A binder at this site had to cover a largely helical surface where small alanines and larger hydrophobic side chains lay close to charged groups. Burying nonpolar surface is generally favorable, whereas burying a charge without a partner is costly. The target was a sodium-independent anion transporter from an unclassified Asanoa, possibly a single domain of it, and the binder was an antibody Fv.

Target sequence: MSLLVTTHRVPAPAMTIAITPQGEFRSPDAQLLRDRIIAVLAATHPEHIVVDLHAVPDIDEAGIDALRDGQKLAAAQHARLMLADPEPRVREKLERRGRAAALDE

Starting Fv: VH: EVQLQQSGPELVKPGASVKISCKASGYTFTKYPMHWVKQSHGKSLEWVGYTSLEYDRIGYNQKFKSKATLTLDNSSRTAYMELRSLTSEDSAVYYCVRVDFNDGNLGESYWGQGTTLTVSS VL: DIKMTQSPSSMYASLGERVTITCKASQGIFGALSWFQQKPGKSPKTLIYRASNLHDGVPSRFSGSGSGQDYSLTISSLEYEDMGIYYCLQQVLHPFTFGAGTKLELK

Co-folded model of the target and the binder:
Amino acid sequence: MSLLVTTHRVPAPAMTIAITPQGEFRSPDAQLLRDRIIAVLAATHPEHIVVDLHAVPDIDEAGIDALRDGQKLAAAQHARLMLADPEPRVREKLERRGRAAALDE
Amino acid sequence: EVQLQQSGPELVKPGASVKISCKASGYTFTKYPMHWVKQSHGKSLEWVGYTSLEYDRIGYNQKFKSKATLTLDNSSRTAYMELRSLTSEDSAVYYCVRVDFNDGNLGESYWGQGTTLTVSS
Amino acid sequence: DIKMTQSPSSMYASLGERVTITCKASQGIFGALSWFQQKPGKSPKTLIYRASNLHDGVPSRFSGSGSGQDYSLTISSLEYEDMGIYYCLQQVLHPFTFGAGTKLELK
């Protein structure tokens, strides 16, 4: 089952783009997310990117690495990439990697 | 079919300004950013910047920020690059490039035919 | 700025030969790399986008690979029409930056 990723501008004073993956994050899907984050950064110069994880029931190491890469890329262009609303299983996996700060709400 | 048709060659004197046009057809003009690239002496390629109507954004390579002004006219589906305070170092071929950064498509590019600019005293 | 180091700067190869051109980024670019071909007097033509995806209308003898900082363009069996200059471009961070080019000539 392929990961579906949608993107939309959030109404906010600061330029904010939401990226909403839907489905499980697996190794082949990690690059899809990276590509989407890169495209958003290049096309909009946002101040904030919010990756909304509410529709992601599970994630593997490659998916977590993609989120970390996205946070690094955003920071390199003076944007902040935040993770929102992870399901408990996904939250546990993110926290086990020692990255409680990666869940900036 | 995607086509980018650029304005013709320019021969100008130092200190002048020039405005290069790029007329787009074969796609929804507002949905795809337009990029500009400088090629000096048939060799080095440098990214100048981009415009995006969809997101109302303009980005410049800092090297060109004081040299170039990028604008768009949606009614004529034309992108423009104005180069000011010209010197011989601005002599180059300039390309417009349609690049798709929408919906996760990176780097799919369609190039204009190029506009040769010669700055000569 | 991300520096793109392209190798070789020029090369000679025979028809039918397998040709590989490389491009090294000064930092990881996560596959956000394109390859272009430019023939004399013409504008660049896109060959590969996102490191390994063939642009529409490009012959299947062209392929791209790589990850992190190291990327390659391969022509599996060189044809006469493949002469020209090849460029890579990173599209991960502004300003986007090109390699210096690889001139490919037939023996």

All structures and effects on binding were computed, and none was tested by experiment. Numbering is sequential along each chain; binder residues are marked VH or VL, and all others belong to the target.

## Design 1: VL 96

VL Phe96, which rested against the target's Ala42, was mutated to Leu. The calculation strongly disfavored the change. No reliable binding pose emerged, suggesting that a smaller, branched side chain could not replace the ring over this alanine.

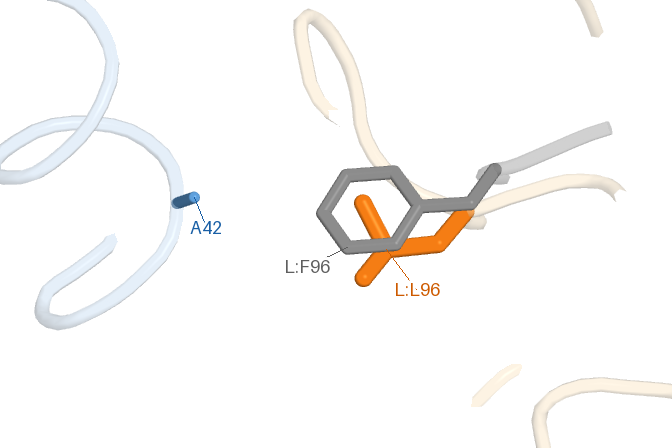
VL Phe96 to Leu near Ala42, with the old side chain gray, the new one orange and the target blue. Each close-up shows one of several predicted models, with close polar atoms joined by dashes; some don't hold up in repeat predictions, and the text doesn't count them.

## Design 2: VL 94

VL His94 to Pro replaced a residue that touched Ala42 and His45, hydrogen bonding to the Ala42 backbone and to His45. The prediction was essentially unchanged, and the baseline stayed. Proline contacted Gln77 instead, while VH Leu106 reached Ala42, perhaps offsetting the lost bonds.

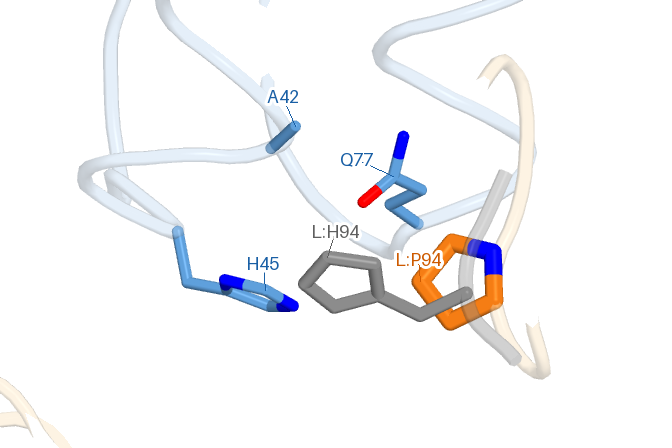
VL His94 to Pro, with target Ala42, His45 and Gln77.

## Design 3: VH 55

VH Tyr55 to Ser removed a ring that lay against Met15 and Thr44. This design came out far behind in the prediction. The Fv could not be placed with confidence, probably because serine was too small and polar to cover that patch.

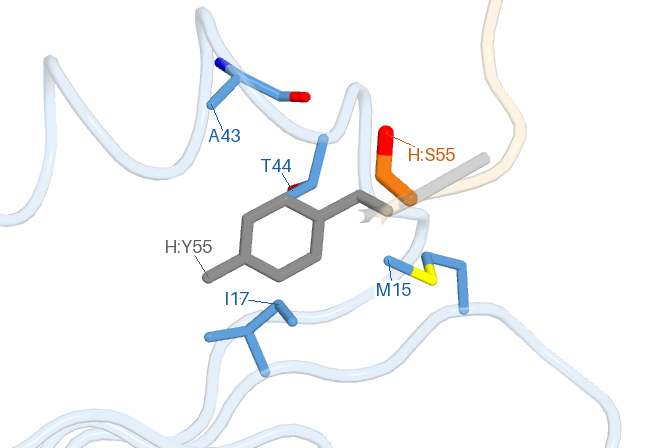
VH Tyr55 to Ser, laid onto the baseline pose near target Met15 and Thr44.

## Design 4: VH 55 and VL 92

VH Tyr55 to Asp changed the same ring, while VL Val92 to Pro altered a contact with Ile38 and Leu73. The pair was expected to hurt badly and gave no dependable complex. Ring loss was a plausible cause, as with serine, although proline may have contributed.

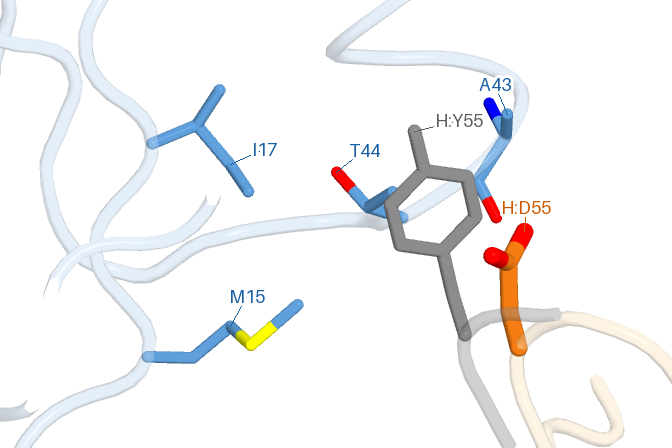
VH Tyr55 to Asp, with target Met15, Ile17 and Thr44.

## Design 5: VL 93 and 94

VL Leu93 to Val shortened a side chain touching Leu73, Ala76 and Gln77, and VL His94 to Val replaced the partner of Ala42 and His45. The calculation heavily disfavored the combination, leaving the pose uncertain. Since VL 94 had tolerated proline, the leucine's lost reach was a reasonable but unproven explanation.

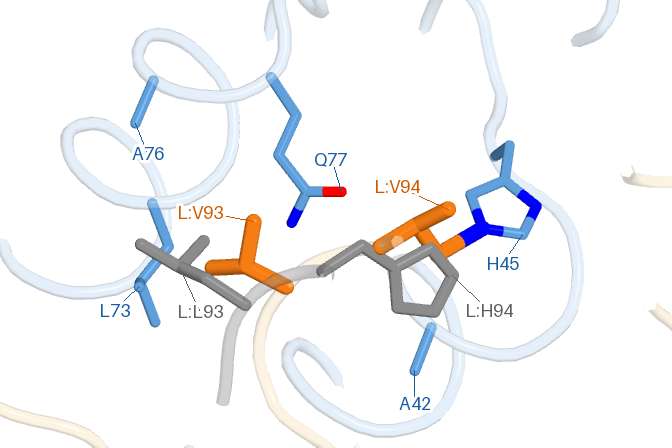
VL Leu93 to Val and VL His94 to Val, with target Ala42, His45 and Leu73.

## Design 6: VH 50 and 57

VH Tyr50 to Ile was paired with VH Arg57 to His. The tyrosine had hydrogen bonded to His45 and the Ala43 backbone, and the arginine to the backbones of Thr44 and His45. The design came out about level in the prediction and was not kept.

Isoleucine still touched Ala43, and histidine Thr44 and His45, but those hydrogen bonds disappeared and VL His94 lost His45. The bonds may have offered little advantage over bonds to water.

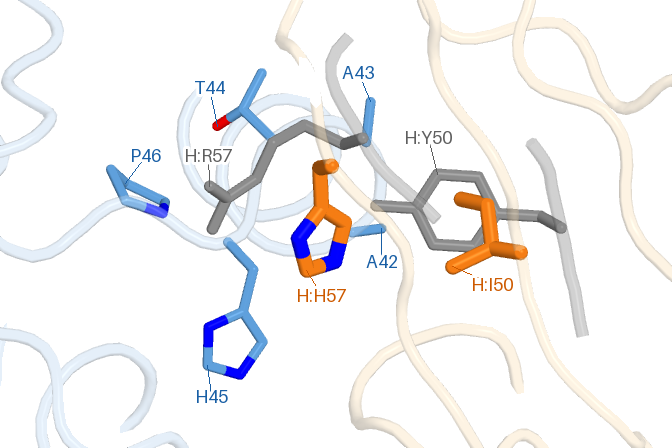
VH Tyr50 to Ile and VH Arg57 to His, with target Ala43, Thr44 and His45.

## Design 7: VH 57

VH Arg57 to Thr, made alone, shortened the residue bonded to the Thr44 and His45 backbones. The calculation was indifferent, so arginine remained. Threonine touched Met15 and Thr44 and bonded to the Ala43 backbone. Elsewhere, the VH Tyr55 backbone gained a bond to Arg9 as the VH Asp103 backbone lost one to Arg36, apparently an even trade.

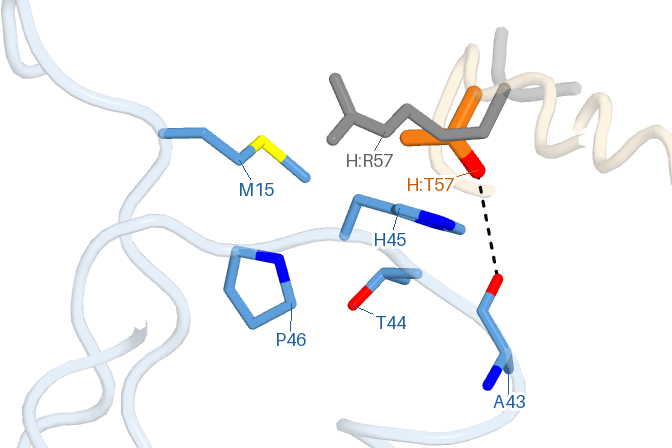
VH Arg57 to Thr, with target Met15, Ala43, Thr44 and His45.

## Design 8: VH 50 and VL 93

VH Tyr50 to Glu put an acid at the contact with Ala43 and His45, and VL Leu93 to Asp put another by Leu73, Ala76 and Gln77. Together they fell far behind in the prediction. No trustworthy pose remained, possibly because carboxylates are costly to bury against largely nonpolar surface.

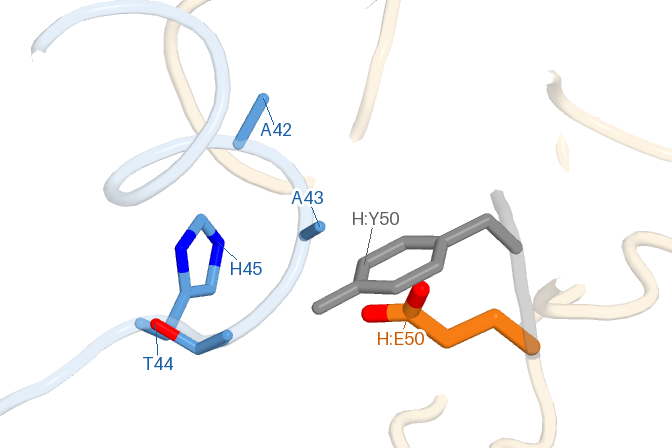
VH Tyr50 to Glu, with target Ala43 and His45.

## Design 9: VH 104 and 106

VH Gly104 to Arg and VH Leu106 to Asp both lay in CDR-H3. The glycine had only grazed Asp35, Arg36 and Ala39, while the leucine leaned on Asp35, Ile38 and Ala39. The calculation favored the pair, which became the baseline.

VH Asp106 formed a salt bridge with Arg36 and still touched Ala39, whereas VH Arg104 found no lasting partner on the target. VH Phe101 gained contacts with Arg36 and Thr44, although some others went, including the VH Asp103 backbone bond to Arg36. Charge pairing was a likely benefit, but neither mutation was tested alone.

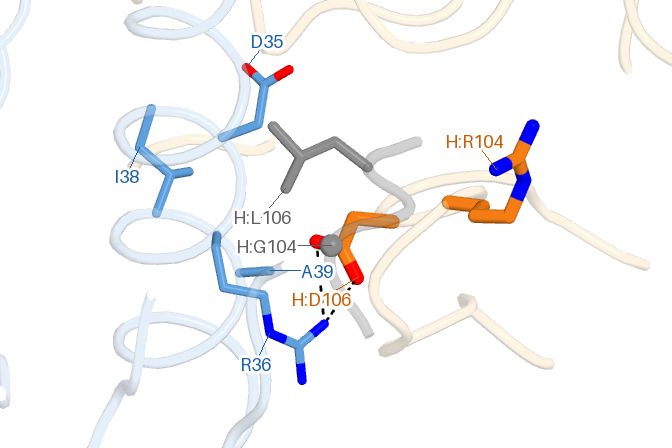
VH Gly104 to Arg and VH Leu106 to Asp, with target Asp35, Arg36 and Ala39.

## Design 10: VL 32 and 50

VL Ala32 to Val enlarged a residue that brushed Ile38, and VL Arg50 to Thr removed a salt bridge to Asp35. This was expected to hurt severely. The complex could not be modeled reliably; leaving Asp35 without its countercharge was one possible cause.

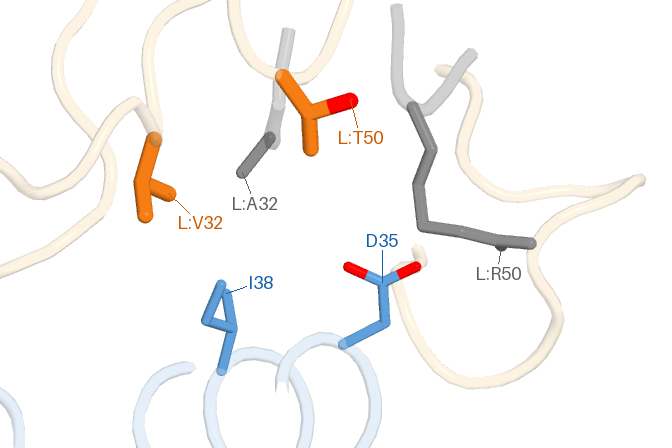
VL Ala32 to Val and VL Arg50 to Thr, with target Asp35 and Ile38.

## Design 11: VL 50 and 96

VL Arg50 to His changed the partner of Asp35, and VL Phe96 to Val changed the ring on Ala42. The design was strongly disfavored by the calculation and had no settled pose. Either mutation could have been responsible, since histidine is shorter than arginine and mostly neutral, and valine is smaller even than the leucine of design 1.

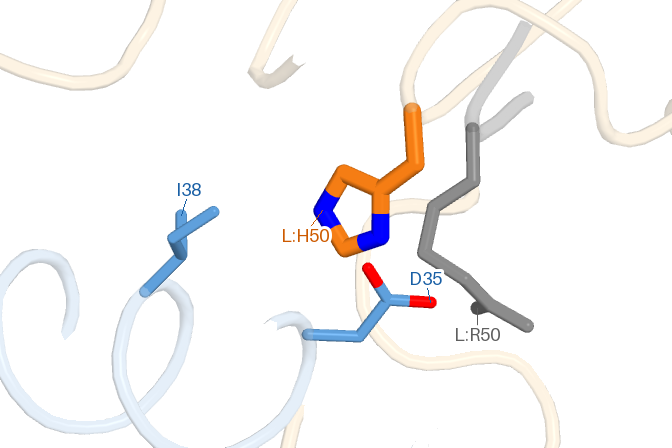
VL Arg50 to His, with target Asp35 and Ile38.

## Design 12: VH 57 and VL 96

VH Arg57 to Ala trimmed a side chain contacting Met15, Thr44 and the His45 backbone, while VL Phe96 to Tyr added a hydroxyl to the ring on Ala42. The prediction put this far behind the baseline, without a credible pose. Perhaps the hydroxyl did not fit, or alanine lost packing that histidine and threonine had preserved.

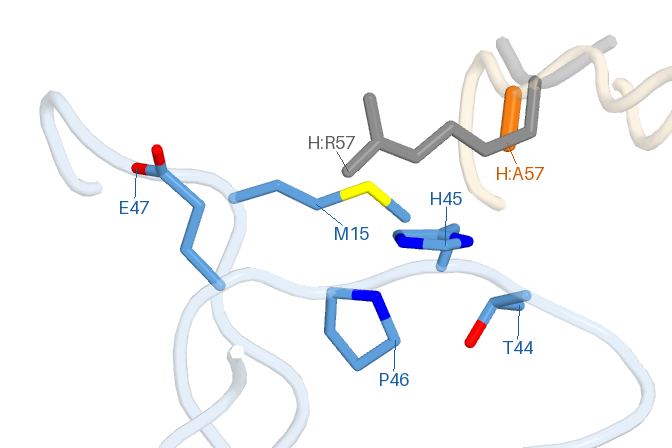
VH Arg57 to Ala, with target Met15, Thr44 and His45.

## Design 13: VH 106 and VL 94

VH Asp106 to Met removed the salt bridge to Arg36, and VL His94 to Val removed hydrogen bonds to Ala42 and His45. The design came out behind in the prediction. Methionine lay against Asp35, Ile38 and Ala39, as leucine had, while valine touched His45 and bonded through its backbone to Gln77. VH Phe101 lost Arg36 and Thr44. The result fitted a preference for an acid near Arg36, though valine's share was unresolved.

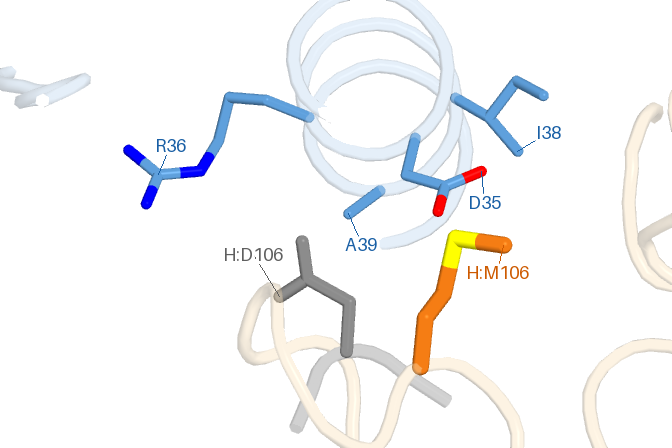
VH Asp106 to Met, with target Asp35, Arg36, Ile38 and Ala39.

## Design 14: VH 52

VH Ser52, which scarcely reached Ala43, was mutated to Glu. The change was expected to hurt greatly, and no convincing complex resulted. A long, charged side chain may have been hard to accommodate near the backbone carbonyl of Ala43.

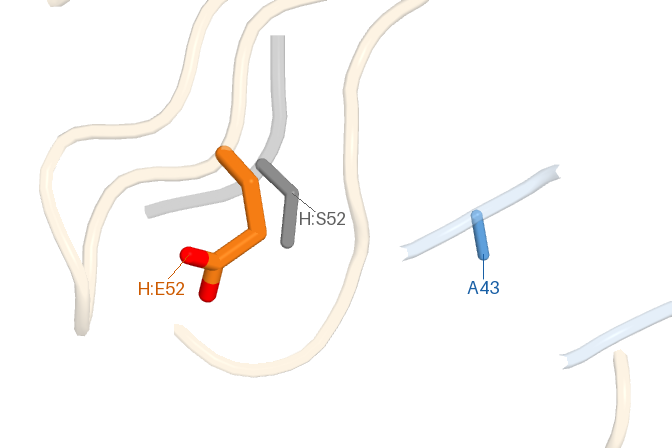
VH Ser52 to Glu, laid onto the baseline pose beside target Ala43.

## Design 15: VH 52 and 55

VH Ser52 to Asn changed the same neighbor of Ala43, and VH Tyr55 to Phe removed the hydroxyl from a ring then touching Arg9, Met15, Ile17 and Thr44. The pair came out ahead in the prediction and was carried forward.

Asparagine hydrogen bonded to the Ala43 backbone, plausibly because its amide can donate where glutamate cannot. Phenylalanine kept the ring contacts and added a bond from its backbone to Arg9. A bond to His45 passed from VL His94 to VH Arg57. The two mutations' contributions could not be separated.

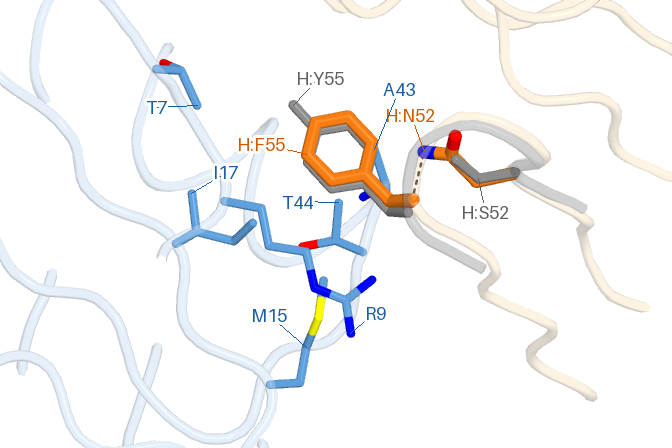
VH Ser52 to Asn and VH Tyr55 to Phe, with target Arg9, Met15, Ile17 and Ala43.

## Design 16: VL 32

VL Ala32 to Trp placed a large ring where a methyl group had touched Ile38. It was favored by the calculation and retained. Tryptophan spread across Asp35, Ile38 and Ala39 and hydrogen bonded to Asp35, while several VH contacts shifted. The indole probably suited this mixed patch by offering both a broad nonpolar face and an NH donor.

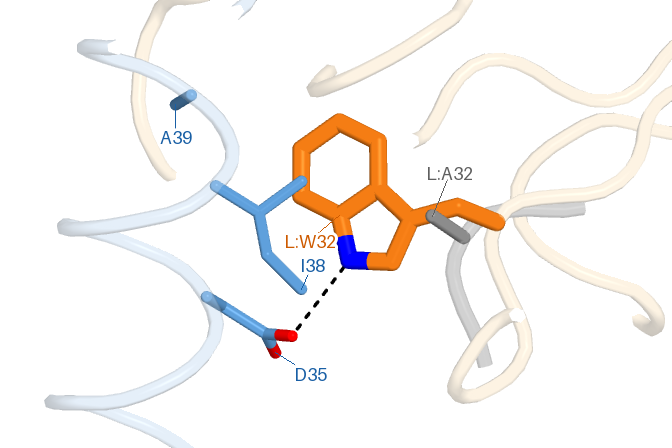
VL Ala32 to Trp, with target Asp35, Ile38 and Ala39.

## What the predictions favored

Design 16 was the best overall, far ahead of the start in the prediction and with a confidently modeled interface. It carried VH Ser52 to Asn, VH Tyr55 to Phe, VH Gly104 to Arg, VH Leu106 to Asp and VL Ala32 to Trp.

Final Fv: VH: EVQLQQSGPELVKPGASVKISCKASGYTFTKYPMHWVKQSHGKSLEWVGYTNLEFDRIGYNQKFKSKATLTLDNSSRTAYMELRSLTSEDSAVYYCVRVDFNDRNDGESYWGQGTTLTVSS VL: DIKMTQSPSSMYASLGERVTITCKASQGIFGWLSWFQQKPGKSPKTLIYRASNLHDGVPSRFSGSGSGQDYSLTISSLEYEDMGIYYCLQQVLHPFTFGAGTKLELK

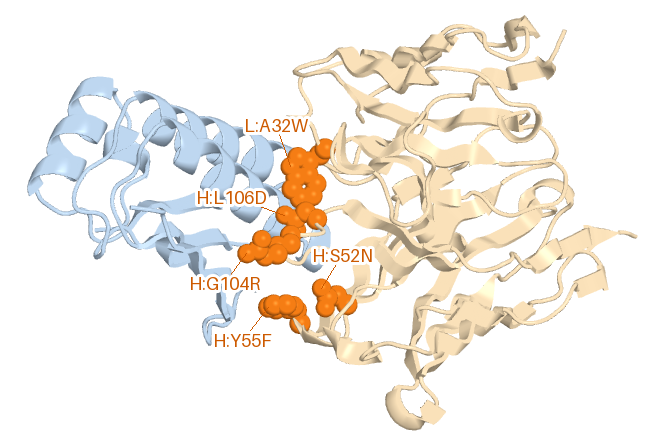
The final complex, with the target pale blue, the binder pale orange and the mutated side chains as orange spheres.

The predictions favored aromatic cover for the nonpolar patches: Trp at VL 32 over Ile38 and Ala39, Phe at VL 96 on Ala42, and a ring at VH 55 against Met15. VH Phe101, VL Phe30, VL Val92 and VL Leu93 supplied further modeled packing. The preferred designs also matched the polar groups, with VL Arg50 opposite Asp35, VH Asp103 and VH Asp106 opposite Arg36, and a neutral donor at VH 52 for the Ala43 backbone.

VH 50, VH 57 and VL 94 tolerated some substitutions. The calculation disfavored designs that lost the ring at VH 55 or VL 96, replaced VL Arg50 or VL Leu93, or put acids at VH 50, 52 or 55, although several of these lessons rested on paired mutations.